Student: The target is glycerophosphoryl diester phosphodiesterase from Flavobacteriaceae.

Target sequence: MKYVFLLFLASFNLWAQNMDTKIIAHRGAWKEYNLPQNSIASLNKAIELKCFGTEFDVHLTKDNVVVVNHDHDFYGLDIETSNYNELLMKEHPNGEKIPTLAEYFAAGLNQKATKLILEIKTSAIDGTNRTKKLIDVILKELPQTATPDNVEFILFDFDSAVYLKQQAPHFSVHYLNGDKAAEEIQAVNLNGIDYHFKLFLNNPDLLKEFQQKHLKTNSWTVNDLNIAKQFDAAKIDYITTDYPQLFLQNGL

Starting minibinder sequence: MSPKRKEYQIKMLRSMNFEEFKEFVDEQLKPELSKEIIREIKKAEDEGSVQEVIEKVIRVYLGA

In silico complex, binder last:
């Protein structure tokens, strides 16, 4: 019994020491703490947890303010067709207003342990054209504290991702939509991909295609610990999850 | 998209449960299409039949 107990402890320690995959909090650390998605509170919690990264989503208001929210509406107000001041008439359940990008950066960039992973949402009203406008506003608003070491970008719209990489070549840009092969990503100088987890589960050789091209690999949304362990064993670089506390407590 | 990549996407979609498919629609479909499909998902959830909406997305999104 004593030797069985010691062997079990040694196995756990060796397993924890072999974990290289980095954890990104999906829309901040919201779900495990009953905080609003994309809120300043969920950002602060992801930083408190020491996540490798915290992911958030941005849209452009009618009057060209960059705001932080996942959905195209904020409590029933359509973001792209509302002025910023109209959005301030609503609030998250914790009393927060919709953050601006500048407010989000001010809250998140005073530390170096947690990267900010900025998803640029595709415009519903003018597709790539308006998404590029959102990119232009984002790049104009980047504070001096936002650097390639602490800010990364992710996008679903391929043409917008290519445009962003051309405009800001020193920043990492990862593609989300799952429809591009590794050579297509490499040909346009994008730095990696962040594909749906079932795409990798159903096609085990697919992750290797990107790894062989030295592209960064991420997957969303990985909420099952056993899947996370499989992806870590397969040497995925990042996992984006709604359960960052659970994963970190289990040696990720 | 190559036939192999289309096959990967179709296999992925057909393997999804309701929550995974809703997330895929929310994240990966074009915004105007995702609003329409989200309404159909809500109707299908109440009726216990999400597979027909998955097949519609395969036809519309992937051209299959």
């Amino acid at each position: 019994m004593k030797y069985v107990f010691l062997l079990f402890l040694a196995s756990f320690n060796l397993w924890a020491q072999n974990m290289d995959t980095k954890i990104i909090a999906h829309r901040g650390a919201w779900k495990e703490y009953n905080l609003p998605q994309n809120s300043i509170a969920s950002l602060n919690k992801a930083i408190e947890l020491k996540c490798f990264g915290t992911e958030f989503d941005v849209h452009l208001t009618k009057d060209n303010v960059v705001v932080v929210n996942h959905d195209h509406d904020f409590y029933g107000l359509d973001i792209e067709t509302s002025n910023y001041n109209e959005l301030l008439m609503k609030e998250h359940p914790n009393g927060e207003k919709i953050p601006t990008l500048a407010e989000y950066f001010a809250a998140g960039l005073n530390q170096k342990a947690t990267k900010l992973i900025l998803e640029i949402k595709t415009s519903a009203i003018d597709g790539t054209n308006r998404t590029k406008k959102l990119i232009d506003v984002i790049l104009k608003e980047l504070p001096q504290t936002a650097t390639p070491d602490n800010v990364e970008f992710i996008l679903f719209d391929f043409d917008s991702a290519v445009y962003l990489k051309q405009q800001a070549p020193h920043f990492s840009v990862h593609y989300l939509n799952g429809d591009k092969a590794a050579e297509e990503i490499q040909a346009v100088n994008l730095n990696g991909i962040d594909y749906h987890f079932k795409l990798f589960l159903n096609n085990p050789d697919l992750l290797k295609e990107f790894q062989q091209k030295h592209l960064k690999t991420n997957s969303w949304t990985v909420n099952d610990l056993n899947i996370a362990k499989q992806f870590d064993a397969a040497k995925i670089d990042y996992i984006t999850t709604d359960y960052p506390q659970l994963f970190l407590q289990n040696g990720l | 998209m190559s036939p192999k990549r289309k096959e990967y996407q179709i296999k992925m979609l057909r393997s999804m449960n309701f929550e995974e498919f809703k997330e895929f629609v929310d994240e990966q479909l074009k915004p105007e299409l995702s609003k329409e499909i989200i309404r159909e998902i809500k109707k299908a959830e109440d009726e216990g039949s999400v597979q027909e909406v998955i097949e519609k997305v395969i036809r519309v999104y992937l051209g299959a």

Tutor: All structures and binding effects here come from computed predictions rather than laboratory measurements.

Student: Is the candidate with binder substitutions Y8->H, Q9->E, K11->L and D26->N predicted to bind more strongly?

Tutor: No, far more weakly, and it cannot be placed reliably. In the starting binder, Y8 rests against target N203, Q9 and K11 hydrogen-bond to the backbone of target G178 and N202 respectively, and D26 grazes target H70. Leucine's side chain cannot hydrogen-bond, but no single substitution can be blamed.

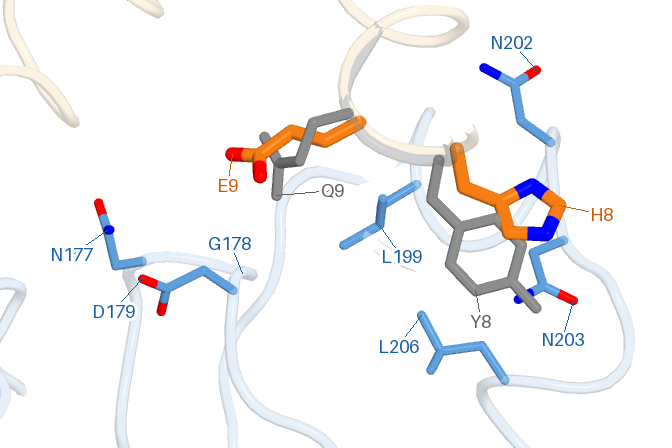
Y8->H and Q9->E near target G178 and N203, with old side chains gray, new ones orange and target residues blue. The close-ups each come from a single predicted structure, whose polar contacts are dashed; a bond that most other predictions lack is treated as absent in the text.

Student: How do M16->Q and E27->N change predicted binding?

Tutor: They erode it severely, leaving the pose uncertain. Binder M16 touches target H196, while E27 forms salt bridges with target R27 and K121 and a hydrogen bond with H70. Shorter, neutral asparagine cannot form salt bridges, which may contribute.

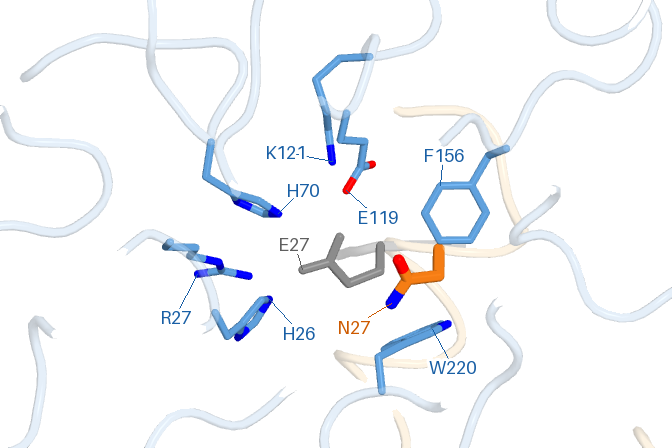
E27->N laid onto the earlier pose, near target R27, H70 and K121.

Student: Is Q9->M predicted to give the better binder?

Tutor: Yes, predicted better. This helix 1 position trades its hydrogen bond to target G178 for contact with target L199, and binder R5 now also reaches target D179. A flexible, nonpolar side chain probably suits the neighboring leucine. This candidate becomes the parent sequence, on which further substitutions are made.

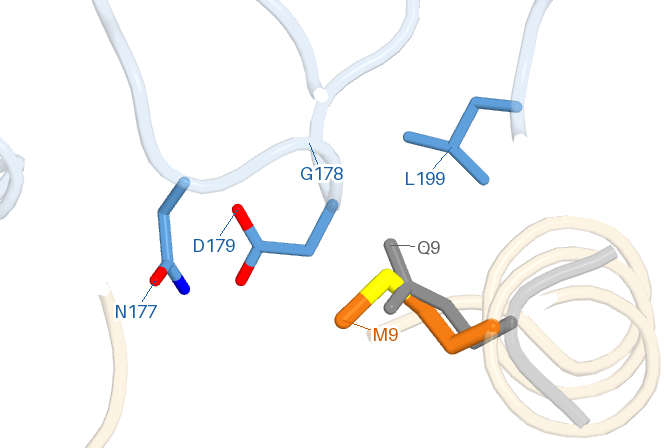
Q9->M beside target G178 and L199.

Student: Should E23->A, E27->L, P31->A and E32->P together make a stronger binder?

Tutor: No, a far weaker one in the prediction, with no dependable placement. In the parent's helix 2, E23 hydrogen-bonds to target T221, E27 pairs with target R27 and K121, P31 meets target H72 and A124, and E32 brushes A124. Removing polar groups could hurt, as could a new proline in the helix.

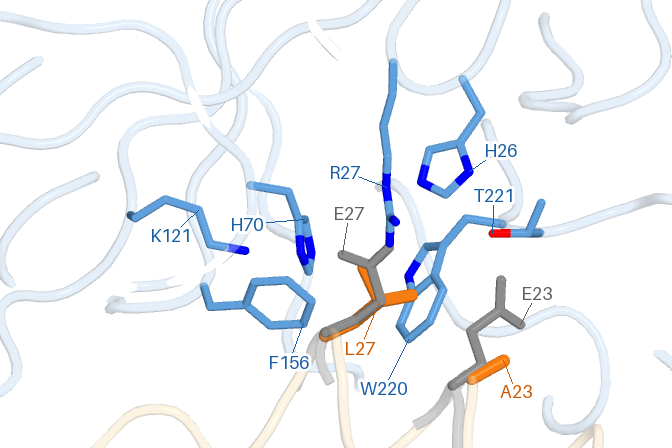
E27->L and E23->A laid onto the earlier pose, near target R27, K121 and T221.

Student: What do R5->M, Y8->R, M12->A and P31->L do to predicted binding?

Tutor: They boost it. M5 gives up arginine's salt bridge to target E209 but lies along target D179, K180, A181 and L206. R8 keeps tyrosine's contacts with target N203 and L206 and adds salt bridges to D205 and E209, while binder K4 also pairs with E209. The smaller A12 retains target K198 and L199 but leaves H196, which binder F24 now touches. L31 meets target T122 and A124, where proline met H72 and A124.

Moving the positive charge along helix 1 plausibly suits that acidic patch, though the credit belongs to the group. This is the new parent sequence.

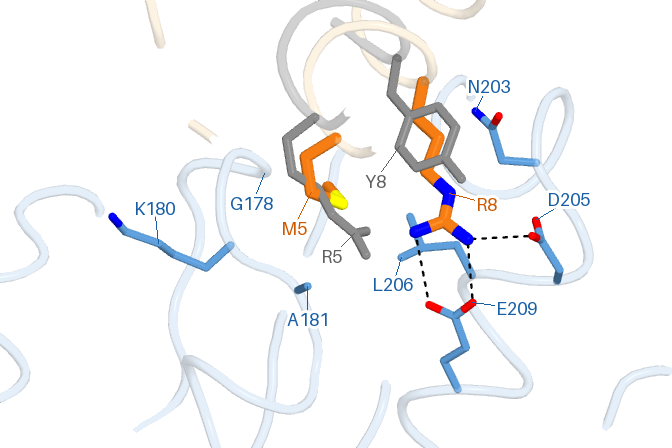
R5->M and Y8->R near target A181, D205, L206 and E209.

Student: Do M5->Q, K11->E, M16->L and E27->D give a better predicted binder?

Tutor: No, a much worse one. Polar Q5 keeps only target D179, E11 loses the hydrogen bond to target N202, and L16 leaves target H196. D27 still pairs with target R27 but loses K121 and F156, probably because aspartate is shorter. New salt bridges elsewhere apparently do not compensate.

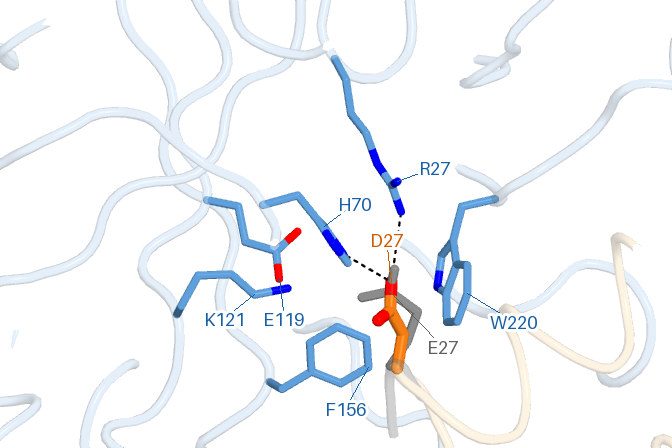
E27->D among target R27, H70, K121 and F156.

Student: Is the L31->I candidate expected to bind more strongly?

Tutor: No, about as well. Isoleucine touches the same target loop residues, T122 and A124, so either branching of this nonpolar side chain seems acceptable. The parent keeps leucine.

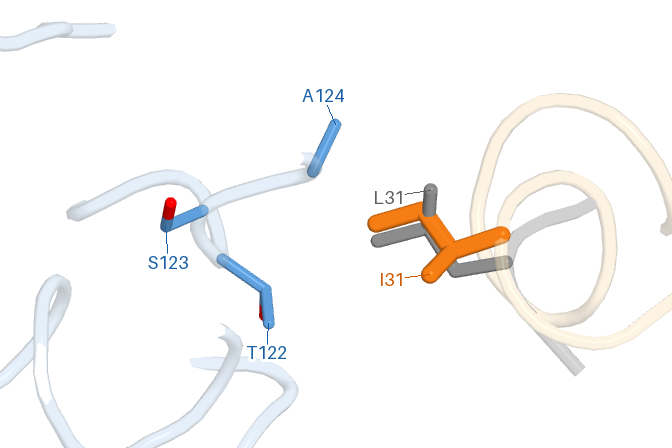
L31->I beside target T122 and A124.

Student: Briefly, how do M5->F and E20->M affect modelled binding?

Tutor: They weaken it. F5 keeps methionine's contacts and adds target G178, but binder R8 loses its salt bridge to target D205. M20 lies against target F197 and K198, yet lacks the charge that paired glutamate with K198. The lost charge pairs may outweigh the extra contact.

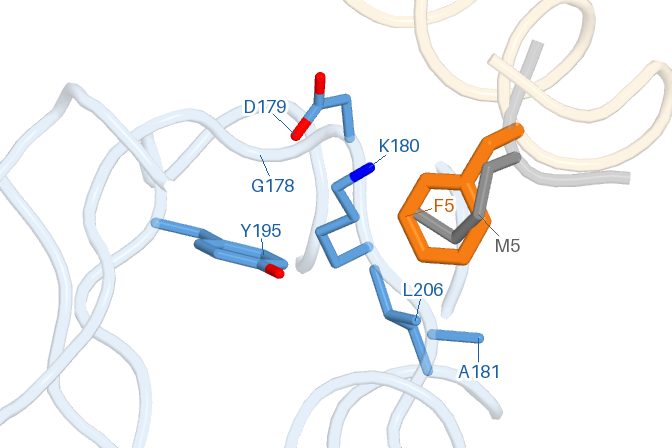
M5->F near target G178, A181 and L206.

Student: Is the candidate with K4->E, M5->F, A12->M and V50->L predicted to be better?

Tutor: No, predicted worse. E4 replaces a salt bridge to target E209 with a like charge. F5 additionally reaches target G178 and Y195, and M12 reaches H196, but binder M9 loses target L199 and R8 loses target D205. Position 50 stays off the interface. Repulsion and crowding are both plausible causes.

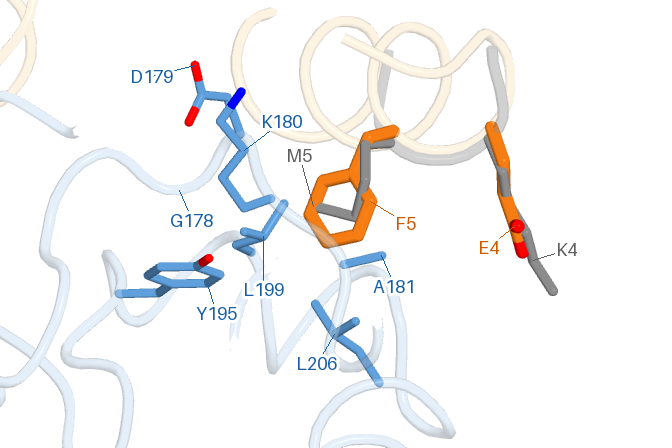
M5->F and K4->E, with target K180, A181, Y195 and L206.

Student: Are M1->K, N17->L, F24->L and L31->A predicted to strengthen binding?

Tutor: No, they weaken it greatly. K1 loses target D179, L17 gains only a glancing contact with target K198, and L24 shifts from target H196 to W220. A31 no longer holds target T122 and A124, presumably being too short. Binder R8 and M9 also lose target D205 and L199 respectively, so the losses are spread out.

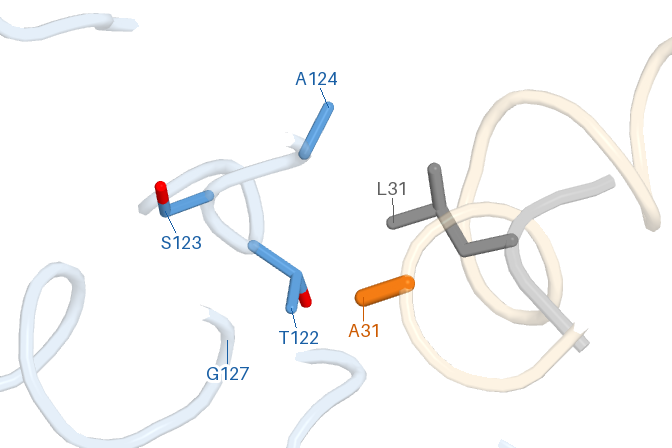
L31->A beside target T122 and A124.

Student: How does E20->F alone change predicted binding?

Tutor: It erodes it sharply, and the binder has no trustworthy position. Binder E20 sits against target F197 and forms a salt bridge with K198. An aromatic ring might seem a natural partner for F197, but the result suggests that this spot needs the charge, cannot fit the ring, or both.

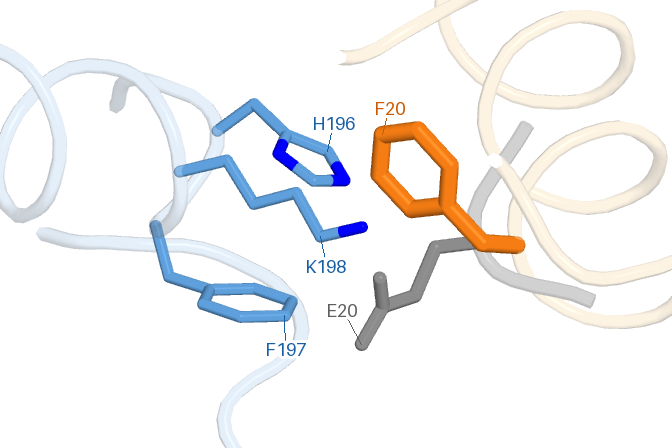
E20->F near target F197 and K198.

Student: Do M5->A, K11->A, F24->L and E27->K make the better binder in the prediction?

Tutor: No, a comparable one. A5 keeps only target D179, A11 retains a backbone hydrogen bond to target N202, and L24 touches both target H196 and W220. K27 loses glutamate's salt bridges and sits near the like-charged target R27, though it hydrogen-bonds to H26 and stays against F156 and W220.

The contacts do not readily explain the tie, but glutamate at binder position 27 is evidently dispensable in this combination. The parent stays.

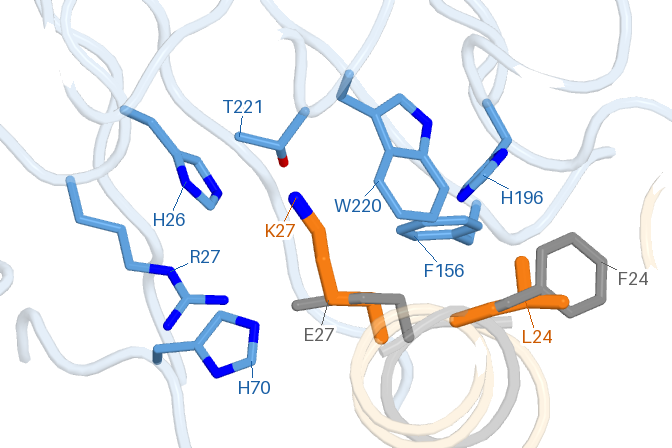
E27->K and F24->L among target H26, R27, H196 and W220.

Student: Is Q28->N a stronger binder by prediction?

Tutor: No, it binds about as well and is not kept. Like glutamine, N28 touches target F156 and hydrogen-bonds to the backbone of N177. It adds another hydrogen bond to N177 and contact with W220, while binder M5 loses target D179. Either amide seems to serve.

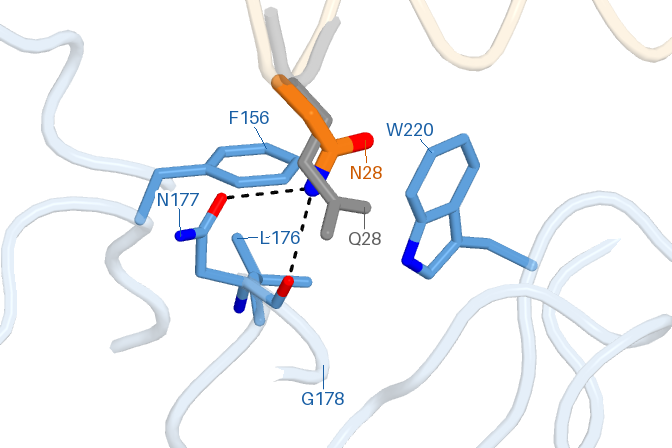
Q28->N near target F156, N177 and W220.

Student: What is the predicted effect of E20->P and E27->Q?

Tutor: Binding falls steeply, with no reliable pose. Both remove charges that the parent uses, E20 with target K198 and E27 with target R27 and K121. Proline may also disturb helix 2. Since replacing E20 alone can be so damaging, Q27 need not be responsible.

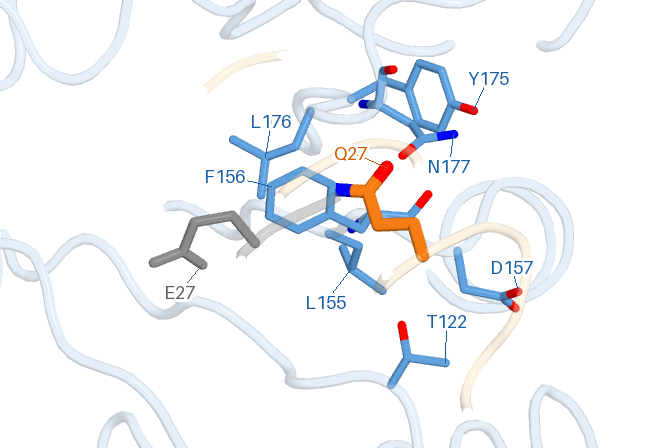
E27->Q laid onto the earlier pose, with target T122, F156 and N177.

Student: Is the candidate with M5->Y, A12->W, N17->D and E20->W predicted to be better?

Tutor: No, far worse, and its placement is uncertain. Large rings replace M5 beside target A181 and L206, A12 beside target K198 and L199, and E20, the charge partner of K198. Binder N17 has no lasting contact to lose. Excess bulk and the missing charge are reasonable suspects.

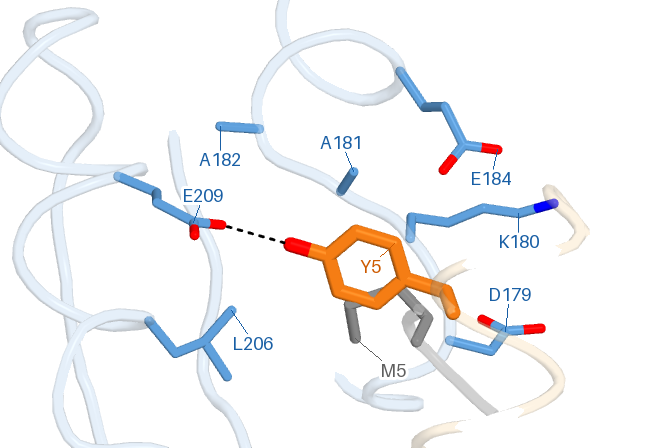
M5->Y near target K180, A181 and L206.

Student: Are F18->Y and I38->L expected to give a stronger binder?

Tutor: Yes, stronger. Neither position, in binder helices 2 and 3, holds a steady target contact before or after, so contacts do not explain the gain. The substitutions might help the binder's own helices fit together. Both join the parent sequence.

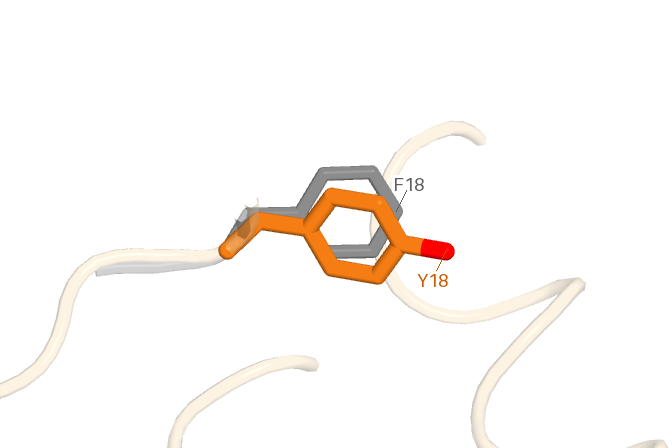
F18->Y, with no target residue close enough to be drawn.

Student: How do Q28->F and L31->I alter predicted binding?

Tutor: They erode it. F28 still touches target N177 but loses the parent's hydrogen bonds there and its contacts with F156 and W220. I31 keeps target A124 but not T122. Because L31->I alone is neutral in the previous parent, losing the amide is the likelier cause.

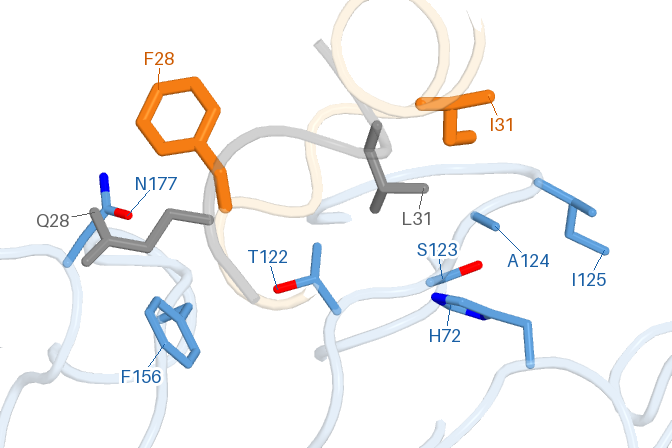
Q28->F and L31->I near target T122, A124, F156 and N177.

Student: Do M5->F, R8->Y, M16->F and Q28->I give the better predicted binder?

Tutor: No, a far worse one, without a credible pose. Y8 cannot form arginine's salt bridges to target D205 and E209, and I28 has no amide for target N177. Rigid rings also replace the flexible M5, beside target L206, and M16, beside target H196 and K198. Their separate effects are unresolved.

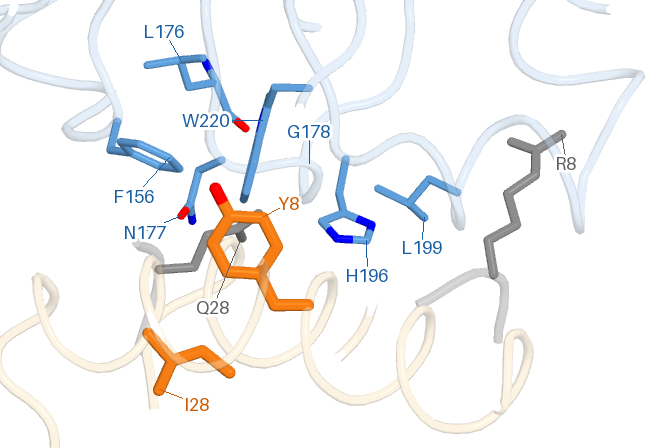
Q28->I and R8->Y laid onto the earlier pose, with target F156, N177 and W220.

Student: Which design comes out best overall?

Tutor: The one carrying R5->M, Y8->R, Q9->M, M12->A, F18->Y, P31->L and I38->L. It is predicted to bind far better than the start, with a confidently modelled interface.

Final sequence: MSPKMKERMIKALRSMNYEEFKEFVDEQLKLELSKEILREIKKAEDEGSVQEVIEKVIRVYLGA

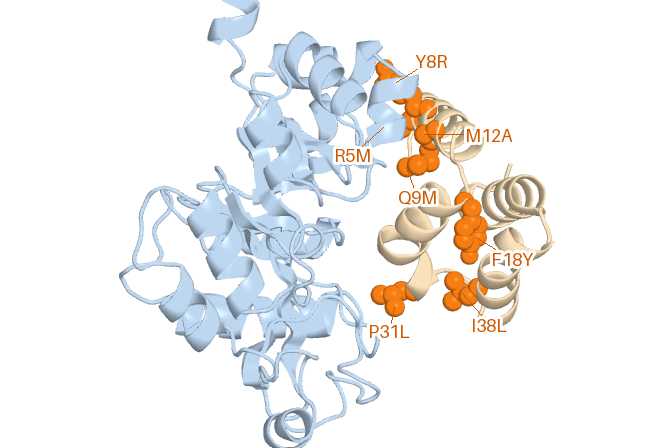
The final complex, with the target pale blue, the binder pale orange and side chains that differ from the start as orange spheres.

Student: What does this target want from a binder?

Tutor: On binder helix 1, the predictions favor positive K4 and R8 facing the acidic patch of target D205 and E209, flexible nonpolar M5 and M9 against target L206 and L199, and a small A12. Only M9 is supported by a substitution made alone. Binder K11 and S15 hydrogen-bond to target N202, and M16 rests against target H196 and K198.

On helix 2, they favor glutamate at 20 for target K198, an amide at 28 for target N177, and leucine or isoleucine at 31 for target T122 and A124. Binder E23 hydrogen-bonds to target T221, and E27 pairs with target R27 and K121, though one combination tolerates lysine at 27. Y18 and L38 are favored together, away from the interface.

The predictions argue against replacing binder E20, above all with an aromatic ring. With less certainty, since these substitutions come in groups, they also disfavor rings at 5, negative charge at 4, and nonpolar side chains at 28.